User: The target is the septum formation inhibitor MinC from unclassified Lachnospiraceae, possibly just one domain of it.

Target sequence: MTEDVMIKSYSHGLLLVLNPKSPIEDVLTTICRKFAQGREFFGSADLVLSIEGRKLSDEETDAVVQAIELNSDVHISLISLNDKMWDTRAIGQKERFYFDKAAENAKIIPRSLHSAEKVVSDTGVLILGDVPEDATVEADGNLIVTGIIRGHVLAGATIGESAYILAGGIEDAEVTIYKTSEAFRIKKKKRLLSNENEMILVQLIDGQLSCKAYEQEIL

Starting minibinder: MSALEKLREFIERYGEDLTPEEAFEAFREIMPLIKELREEGYEINPPVSIAYVRAYYRYAPGLREDVDEEAMARIVRKLLELLAEQFGLR

Predicted starting complex, target first:
């Protein structure tokens, strides 16, 4: 099954791939939820929005922008007139410069990875789902996984020891930051004993991986 | 007057007795209020934002002549209920 919405983020751009078979209200609901869940990852940014997968009326497009902006600190400064982010003829020369720089930024995967899937990015990575046992993620920057990591993950290949991994859970996974790896076994018992909204933060501190709960306040 | 005070007064005016005939006008008044709340630093939780976006889709410029006033009223009433819940106004 295809998700209602896939989100890909660049330095100054967002690409939303909308499922054409989903009711528009379900699409809007999913956008609200995903941007609220990823608020800390998106941060405060001025972004160019591009939409693929279905054609939207002006009213539908306005609703999508509202869903993004209400649930995040993102501001949509320009909406692409085409379905493709790389077709820049509808974007002015100044906006094109920002759009090209956006492609150097974090990669967003708005779904769980598939079995045996490999994700390699020269940026940070945000996964709105799980990383299953056979999957691999290699990010040059920080890695955020809203679900459970069971596969092999690497963060900080280029940004080094300052990288972090933030996850909803880590179960029998191999975790690497920069060049330090460790097999993690974090049981369901720990999640039952801690706040369900708690996330796990993995950092490299003094040459050792440190794993601690990260609390995220939901308003 | 703060955005929260305006919101409390707005909810008292419409919250129990919103009619289908009033739904579009009530939402028109809510839109700038939501903007004011955000400008004052308040975050809008997902249940509120979902209800707001569903109402906005039906309201947006170029109003559809076949819009169901009863459906709009239900959405706006739910939006008011969720706003009151988030900000402790009932």
């Amino acid at each position: 099954m295809t998700e209602d919405v896939m989100i890909k983020s660049y330095s100054h751009g967002l690409l939303l791939v909308l499922n054409p078979k989903s009711p528009i209200e379900d699409v809007l609901t999913t956008i609200c939820r995903k941007f609220a869940q990823g608020r800390e990852f998106f941060g405060s940014a001025d972004l160019v929005l591009s939409i693929e997968g279905r054609k939207l009326s002006d009213e539908e497009t306005d609703a999508v922008v509202q869903a993004i902006e209400l649930n995040s600190d993102v501001h949509i400064s320009l909406i692409s007139l085409n379905d493709k982010m790389w077709d820049t003829r509808a974007i002015g020369q100044k906006e094109r410069f920002y759009f090209d720089k956006a492609a150097e930024n974090a990669k967003i995967i708005p779904r769980s990875l598939h079995s045996a899937e490999k994700v390699v990015s020269d940026t940070g990575v945000l996964i709105l789902g799980d990383v299953p046992e056979d999957a691999t993620v290699e990010a040059d920057g920080n890695l955020i996984v809203t679900g459970i990591i069971r596969g092999h993950v690497l963060a900080g290949a280029t940004i080094g020891e300052s990288a972090y991994i933030l996850a909803g859970g880590i179960e029998d996974a191999e975790v690497t930051i920069y060049k330090t790896s460790e097999a993690f076994r974090i049981k369901k018992k720990k999640r039952l004993l801690s706040n369900e909204n708690e996330m796990i933060l993995v950092q490299l501190i003094d040459g050792q991986l440190s794993c601690k709960a990260y609390e995220q306040e939901i308003l | 007057m703060s955005a929260l005070e305006k919101l409390r007064e707005f909810i008292e005016r419409y919250g129990e007795d919103l009619t289908p005939e009033e739904a579009f006008e009530a939402f028109r008044e809510i839109m700038p209020l939501i903007k004011e709340l955000r400008e004052e630093g308040y975050e809008i939780n997902p249940p509120v934002s979902i209800a707001y976006v569903r109402a906005y889709y039906r309201y947006a410029p170029g109003l559809r002549e076949d819009v169901d006033e009863e459906a709009m009223a239900r959405i706006v009433r739910k939006l008011l209920e969720l706003l009151a819940e988030q900000f402790g106004l009932r």

Advisor: Every structure and binding effect here, however plausible, is a prediction and not a measurement.

User: What does I44L do to the binder?

Advisor: It ranks far worse. Ile44, in a binder loop, only grazes the target's Leu70 and Asn71, yet with leucine the binder cannot be placed reliably. Such light contacts don't explain the drop.

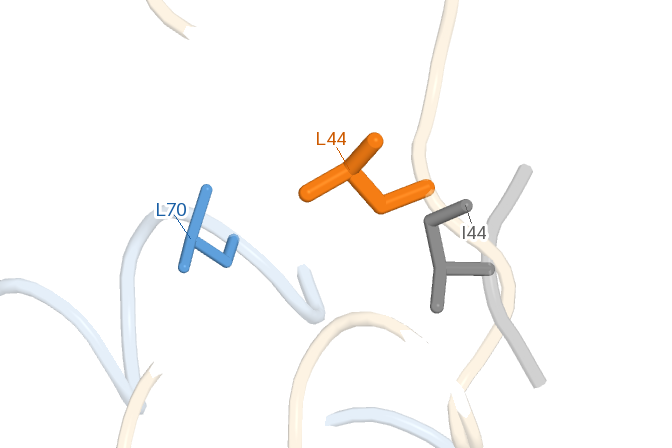
I44L beside target Leu70, with the old side chain in gray, the new one in orange and the target in blue. Only one of the repeated predictions is pictured each time, with dashes for its possible hydrogen bonds; the description keeps to bonds found in a majority of the models.

User: And R58S?

Advisor: This variant ranks lower than the parent sequence. Arg58, on the binder's third helix, forms a salt bridge with target Glu25. Serine is short and uncharged, and the binding mode becomes uncertain, probably for want of that pairing.

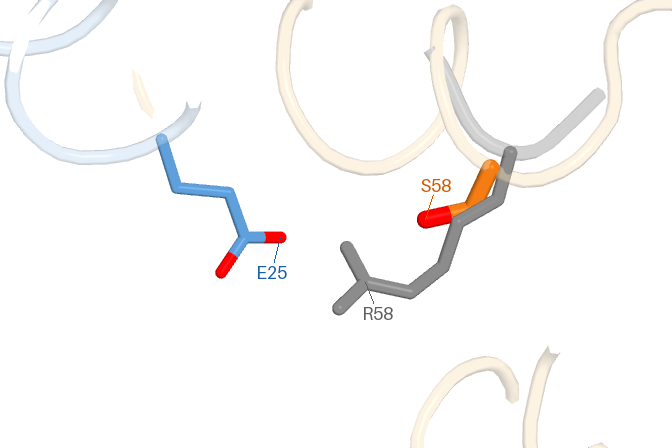
R58S near target Glu25, overlaid on the parent's pose.

User: What about R58E?

Advisor: It underperforms badly in silico, and no dependable pose emerges. Glutamate removes the bridge and would also face Glu25 with a like charge, which may be why it fares worse than serine.

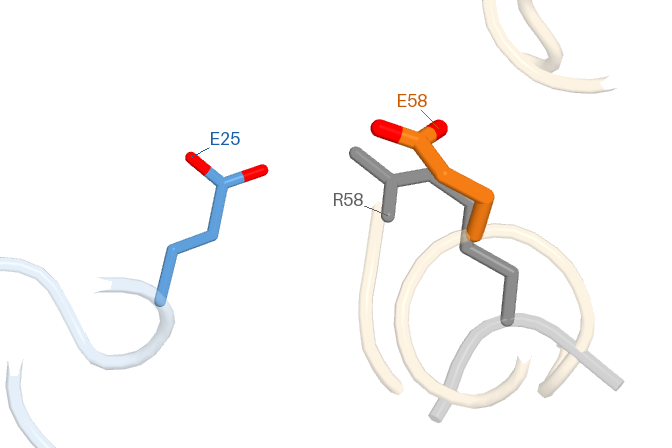
R58E with target Glu25.

User: How does I44M fare?

Advisor: It ranks much lower, again without a trustworthy placement. Methionine, like leucine, is greasy but lacks isoleucine's branch next to the backbone, so the shape near target Leu70 may matter.

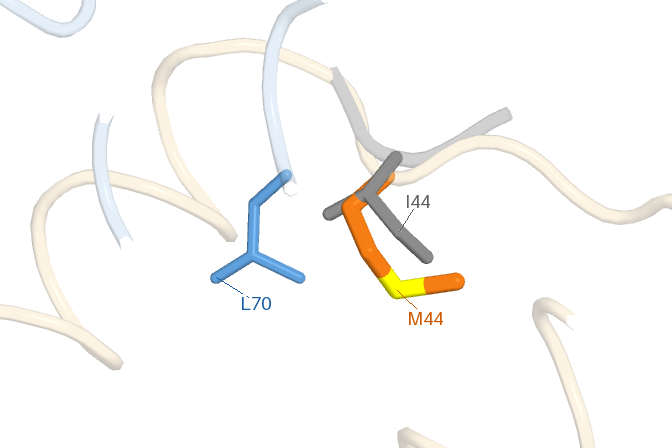
I44M with target Leu70.

User: What if R38W and G62L come together?

Advisor: The pair ranks far worse. Arg38, on the binder's second helix, hydrogen-bonds to the backbone of target Glu69 and Ser72 and rests against Leu70, despite the like-charged Arg39 nearby. The binder's loop residue Gly62 just brushes target Glu59. Tryptophan may be unable to keep those bonds, or leucine may strain the loop, but the pose is unresolved and neither can be singled out.

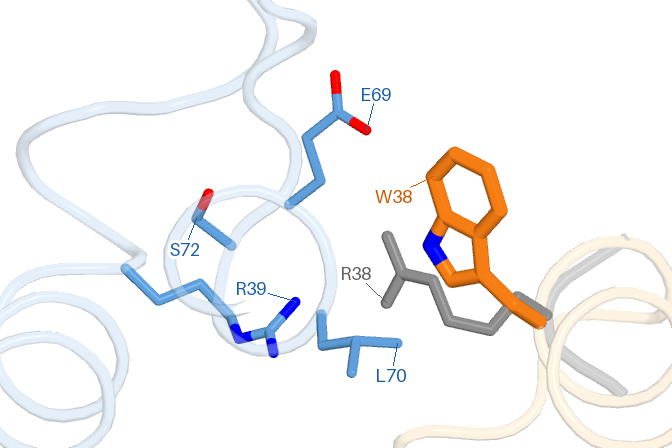
R38W near target Arg39, Glu69, Leu70 and Ser72, overlaid on the parent's pose.

User: What happens with Y52D?

Advisor: The ranking falls steeply, with no convincing complex. Tyr52, on the binder's third helix, lies against target Leu70. Aspartate probably fails because it offers that oily side chain a small charged group instead of a broad ring.

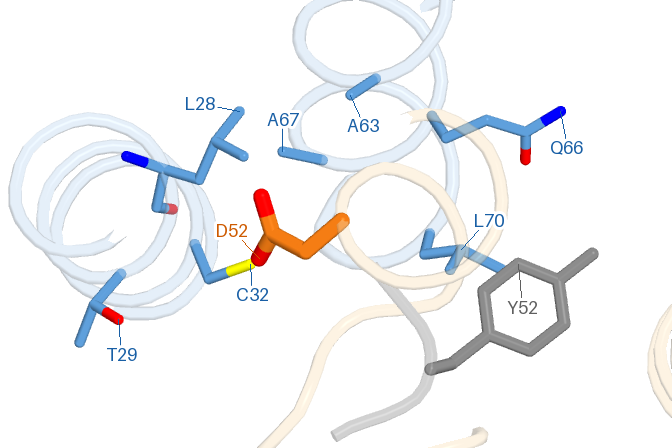
Y52D near target Gln66, Ala67 and Leu70, overlaid on the parent's pose.

User: And Y57W, further along that helix?

Advisor: It ranks far lower. Tyr57 nestles against target Ile24 and Glu60. Tryptophan is also aromatic, but its double ring may be too bulky here, and the binder's position becomes doubtful.

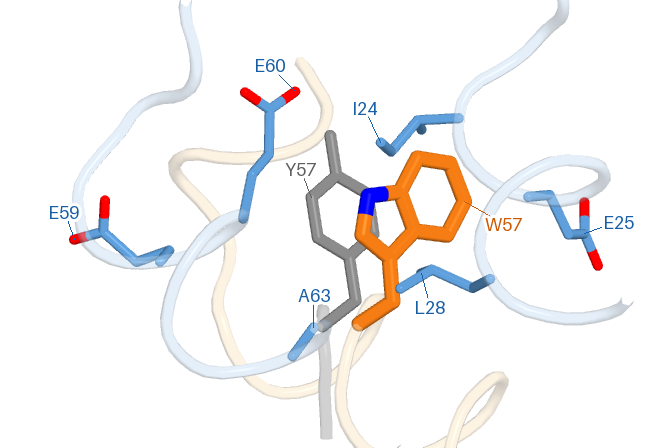
Y57W among target Ile24, Glu25, Leu28, Glu59, Glu60 and Ala63.

User: What does the charge reversal E43R do?

Advisor: It ranks better, making this the new parent sequence. Glu43, in a binder loop, forms a salt bridge with target Arg39. Arginine still leans on Arg39, now with a like charge, but bridges to target Asp73. The binder's Arg38 also stops sitting close to Arg39. The new bridge and that relief may outweigh the lost pairing.

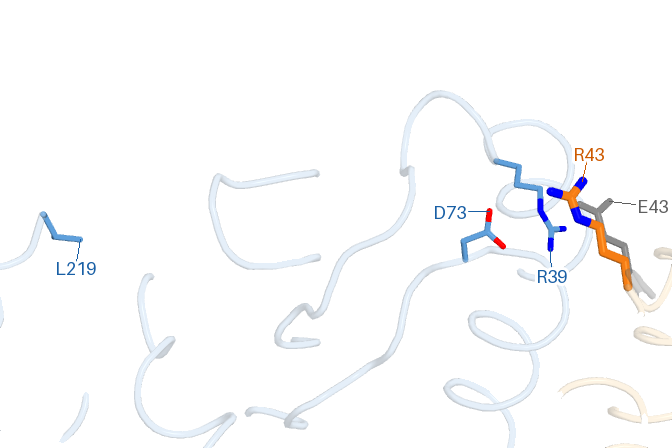
E43R with target Arg39, Asp73 and Leu219.

User: How about Y56F?

Advisor: It outperforms the parent in silico and is carried forward. On the binder's third helix, either ring covers target Asp62, Ala63 and Gln66, so the hydroxyl looks dispensable. Elsewhere, binder Asn45 gains a hydrogen bond to target Arg39, which may contribute.

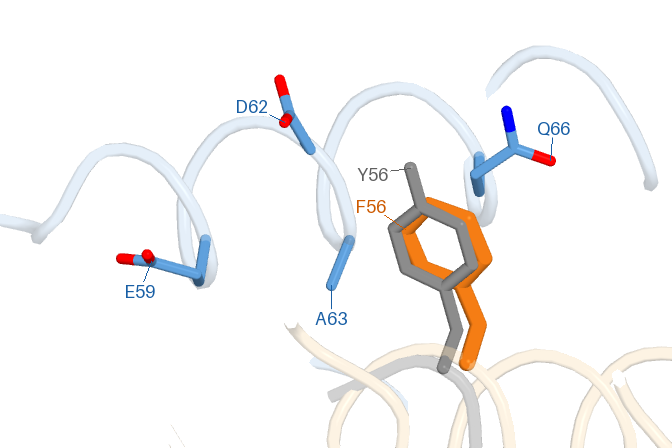
Y56F with target Glu59, Asp62, Ala63 and Gln66.

User: And A60L?

Advisor: This mutation ranks much worse. Ala60, in the loop after the binder's third helix, touches target Glu59. Leucine reaches Asp62 as well, but the Asn45 bond to Arg39 disappears. A large hydrophobic group probably suits this acidic spot poorly.

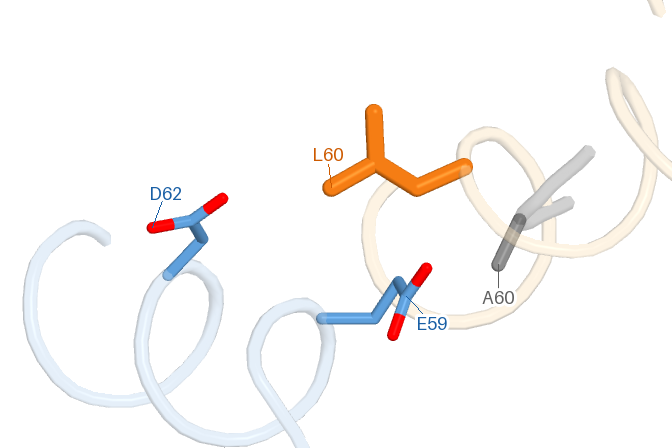
A60L with target Glu59 and Asp62.

User: What about F56L with R58Q?

Advisor: Together they rank far below the parent, and the docking is unreliable. Leucine replaces the flat ring over target Asp62, Ala63 and Gln66, while neutral glutamine cannot form a salt bridge with Glu25. Either could be responsible, though the result agrees with the earlier losses at position 58.

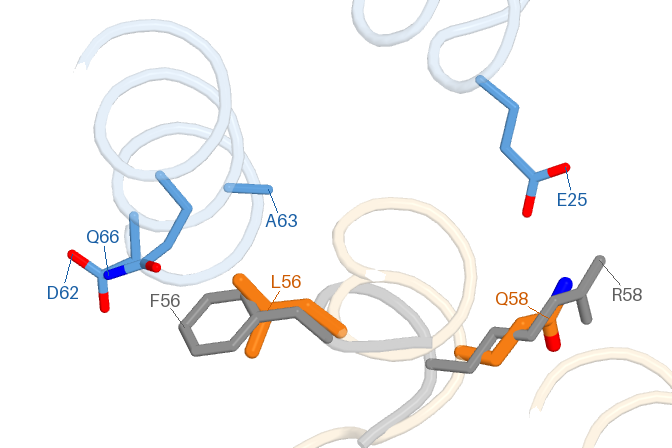
F56L and R58Q near target Glu25, Asp62, Ala63 and Gln66, overlaid on the parent's pose.

User: And I44M with F56V?

Advisor: This variant underperforms heavily in silico and finds no clear seat on the target. Ile44 in this parent skims target Arg39, Leu70 and Asn71. Valine would probably cover less of Asp62, Ala63 and Gln66 than Phe56 does, but I44M already did badly alone, so valine's share is unknown.

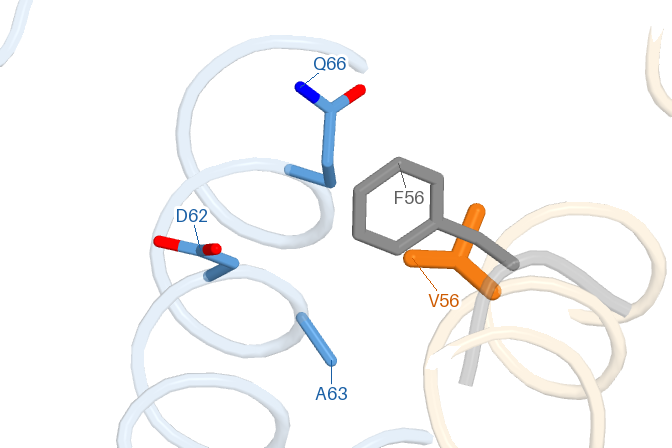
F56V near target Asp62, Ala63 and Gln66, overlaid on the parent's pose.

User: What does E22N do?

Advisor: It ranks higher and becomes the parent sequence. Neither residue at this binder loop position keeps steady contact with the target. Binder Arg54 gains a salt bridge with target Glu25, but any link is indirect, and the contacts don't show how it arises.

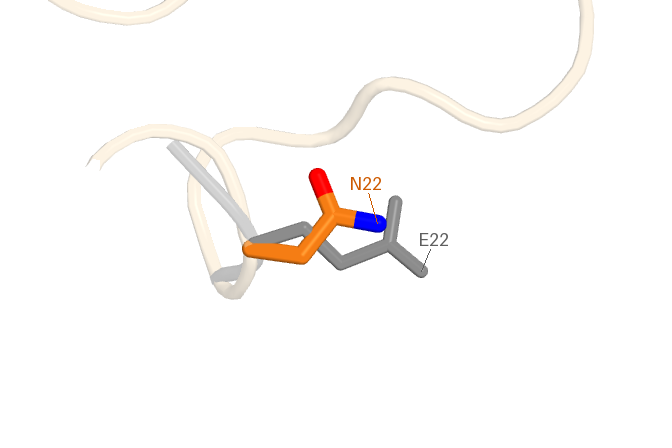
E22N, with no target residue close enough to be drawn.

User: How does I44V compare?

Advisor: It ranks far worse. Ile44 now rests on target Leu70, as does valine. Although Arg43 picks up the Asp73 bridge, which had lapsed in the parent, binder Arg38 loses its bond to Ser72, Pro46 leaves target Arg33, and Tyr57 leaves target Ala63. Valine keeps the branch but is shorter, so isoleucine's exact size and shape may help seat the binder.

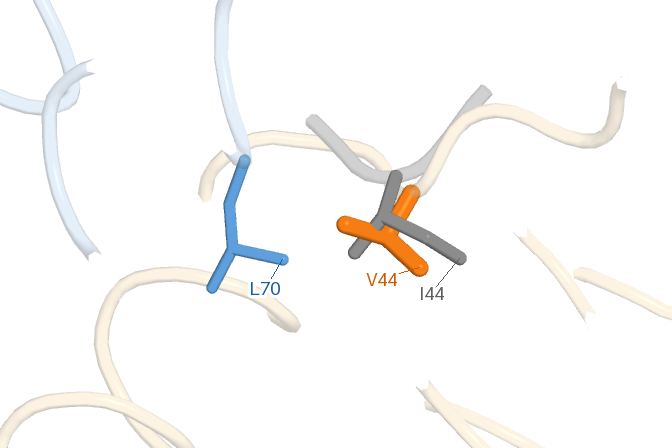
I44V with target Leu70.

User: What about R38K with R54I?

Advisor: The combination ranks better, and both are kept. Lysine preserves arginine's bonds to the backbone of target Glu69 and Ser72 and its contact with Leu70. On the binder's third helix, Ile54 trades the Glu25 salt bridge for packing against Glu25 and Leu28, while Tyr57 gains contact with target Glu59. Added hydrophobic packing is a plausible cause, but neither mutation is tested alone.

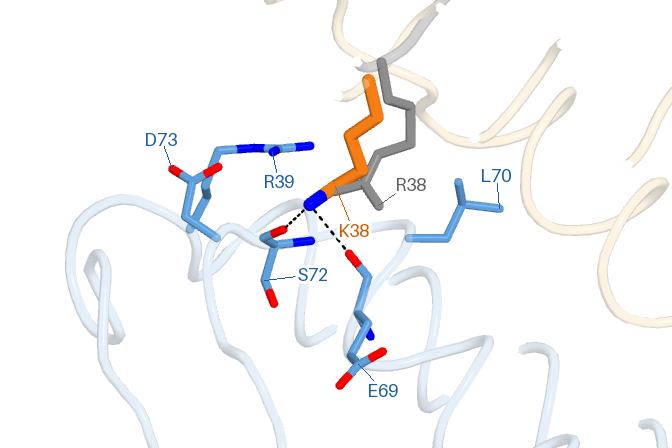
R38K with target Arg39, Glu69, Leu70, Ser72 and Asp73.

User: And V53I?

Advisor: It ranks much lower. Val53, on the binder's third helix, fits against target Leu28, Cys32 and Ala67. Isoleucine also reaches Gln66 and Leu70, but the binder shifts, losing Asn45's bond to Arg39 and Pro46's contact with Arg33. The extra carbon seems to overfill a snug site.

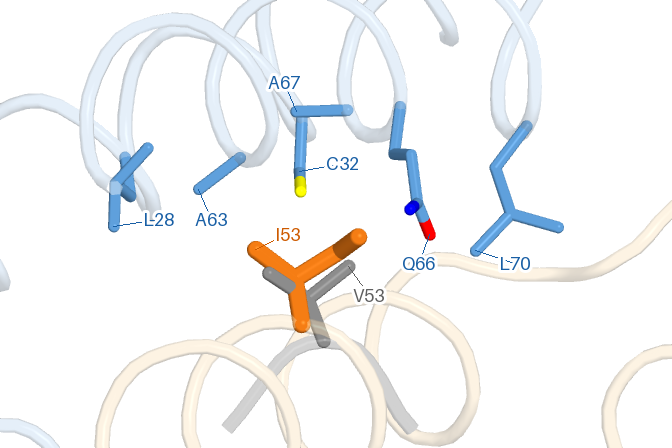
V53I among target Leu28, Cys32, Ala63, Gln66, Ala67 and Leu70, with the parent binder overlaid on the new pose.

User: Which design is best overall?

Advisor: The one carrying E22N, R38K, E43R, R54I and Y56F. It ranks far better than the start, and its interface is predicted with confidence.

Final sequence: MSALEKLREFIERYGEDLTPENAFEAFREIMPLIKELKEEGYRINPPVSIAYVIAFYRYAPGLREDVDEEAMARIVRKLLELLAEQFGLR

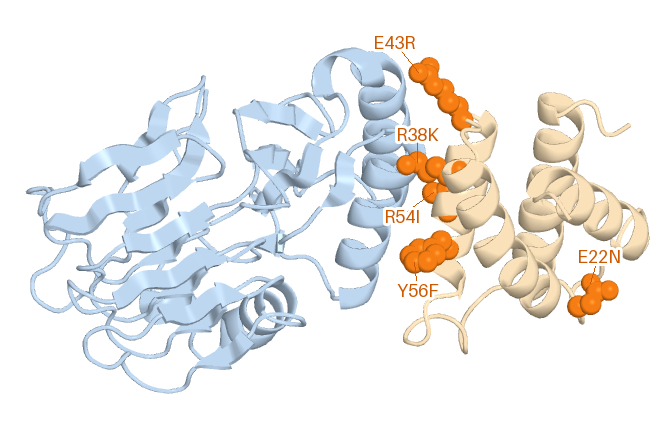
The final complex, with the target in pale blue, the binder in pale orange and the changed side chains as orange spheres.

User: What does this target want from a binder?

Advisor: The predictions favor a helix with closely fitted hydrophobic side chains: Ile50 against target Thr29, Cys32 and Arg33, Val53 against Leu28, Cys32 and Ala67, and perhaps Ile54 beside Leu28. They favor single aromatic rings too, with Tyr52 on Leu70, Phe56 over Asp62, Ala63 and Gln66, and Tyr57 by Ile24 and Glu60.

Around that core, they favor a positive charge at binder position 58 for Glu25, and lysine or arginine at 38 for the backbone of Glu69 and Ser72. Binder Ser49 and Asn45 supply hydrogen bonds to Asn71 and Arg39. Arginine is preferred to glutamate at 43, although its Asp73 bridge comes and goes and is absent from the final model.

They argue against extra bulk at binder positions 53, 57 and 60, acidic residues at 52 and 58, and even conservative replacements for Ile44. Touching more of the target does not by itself improve predicted binding.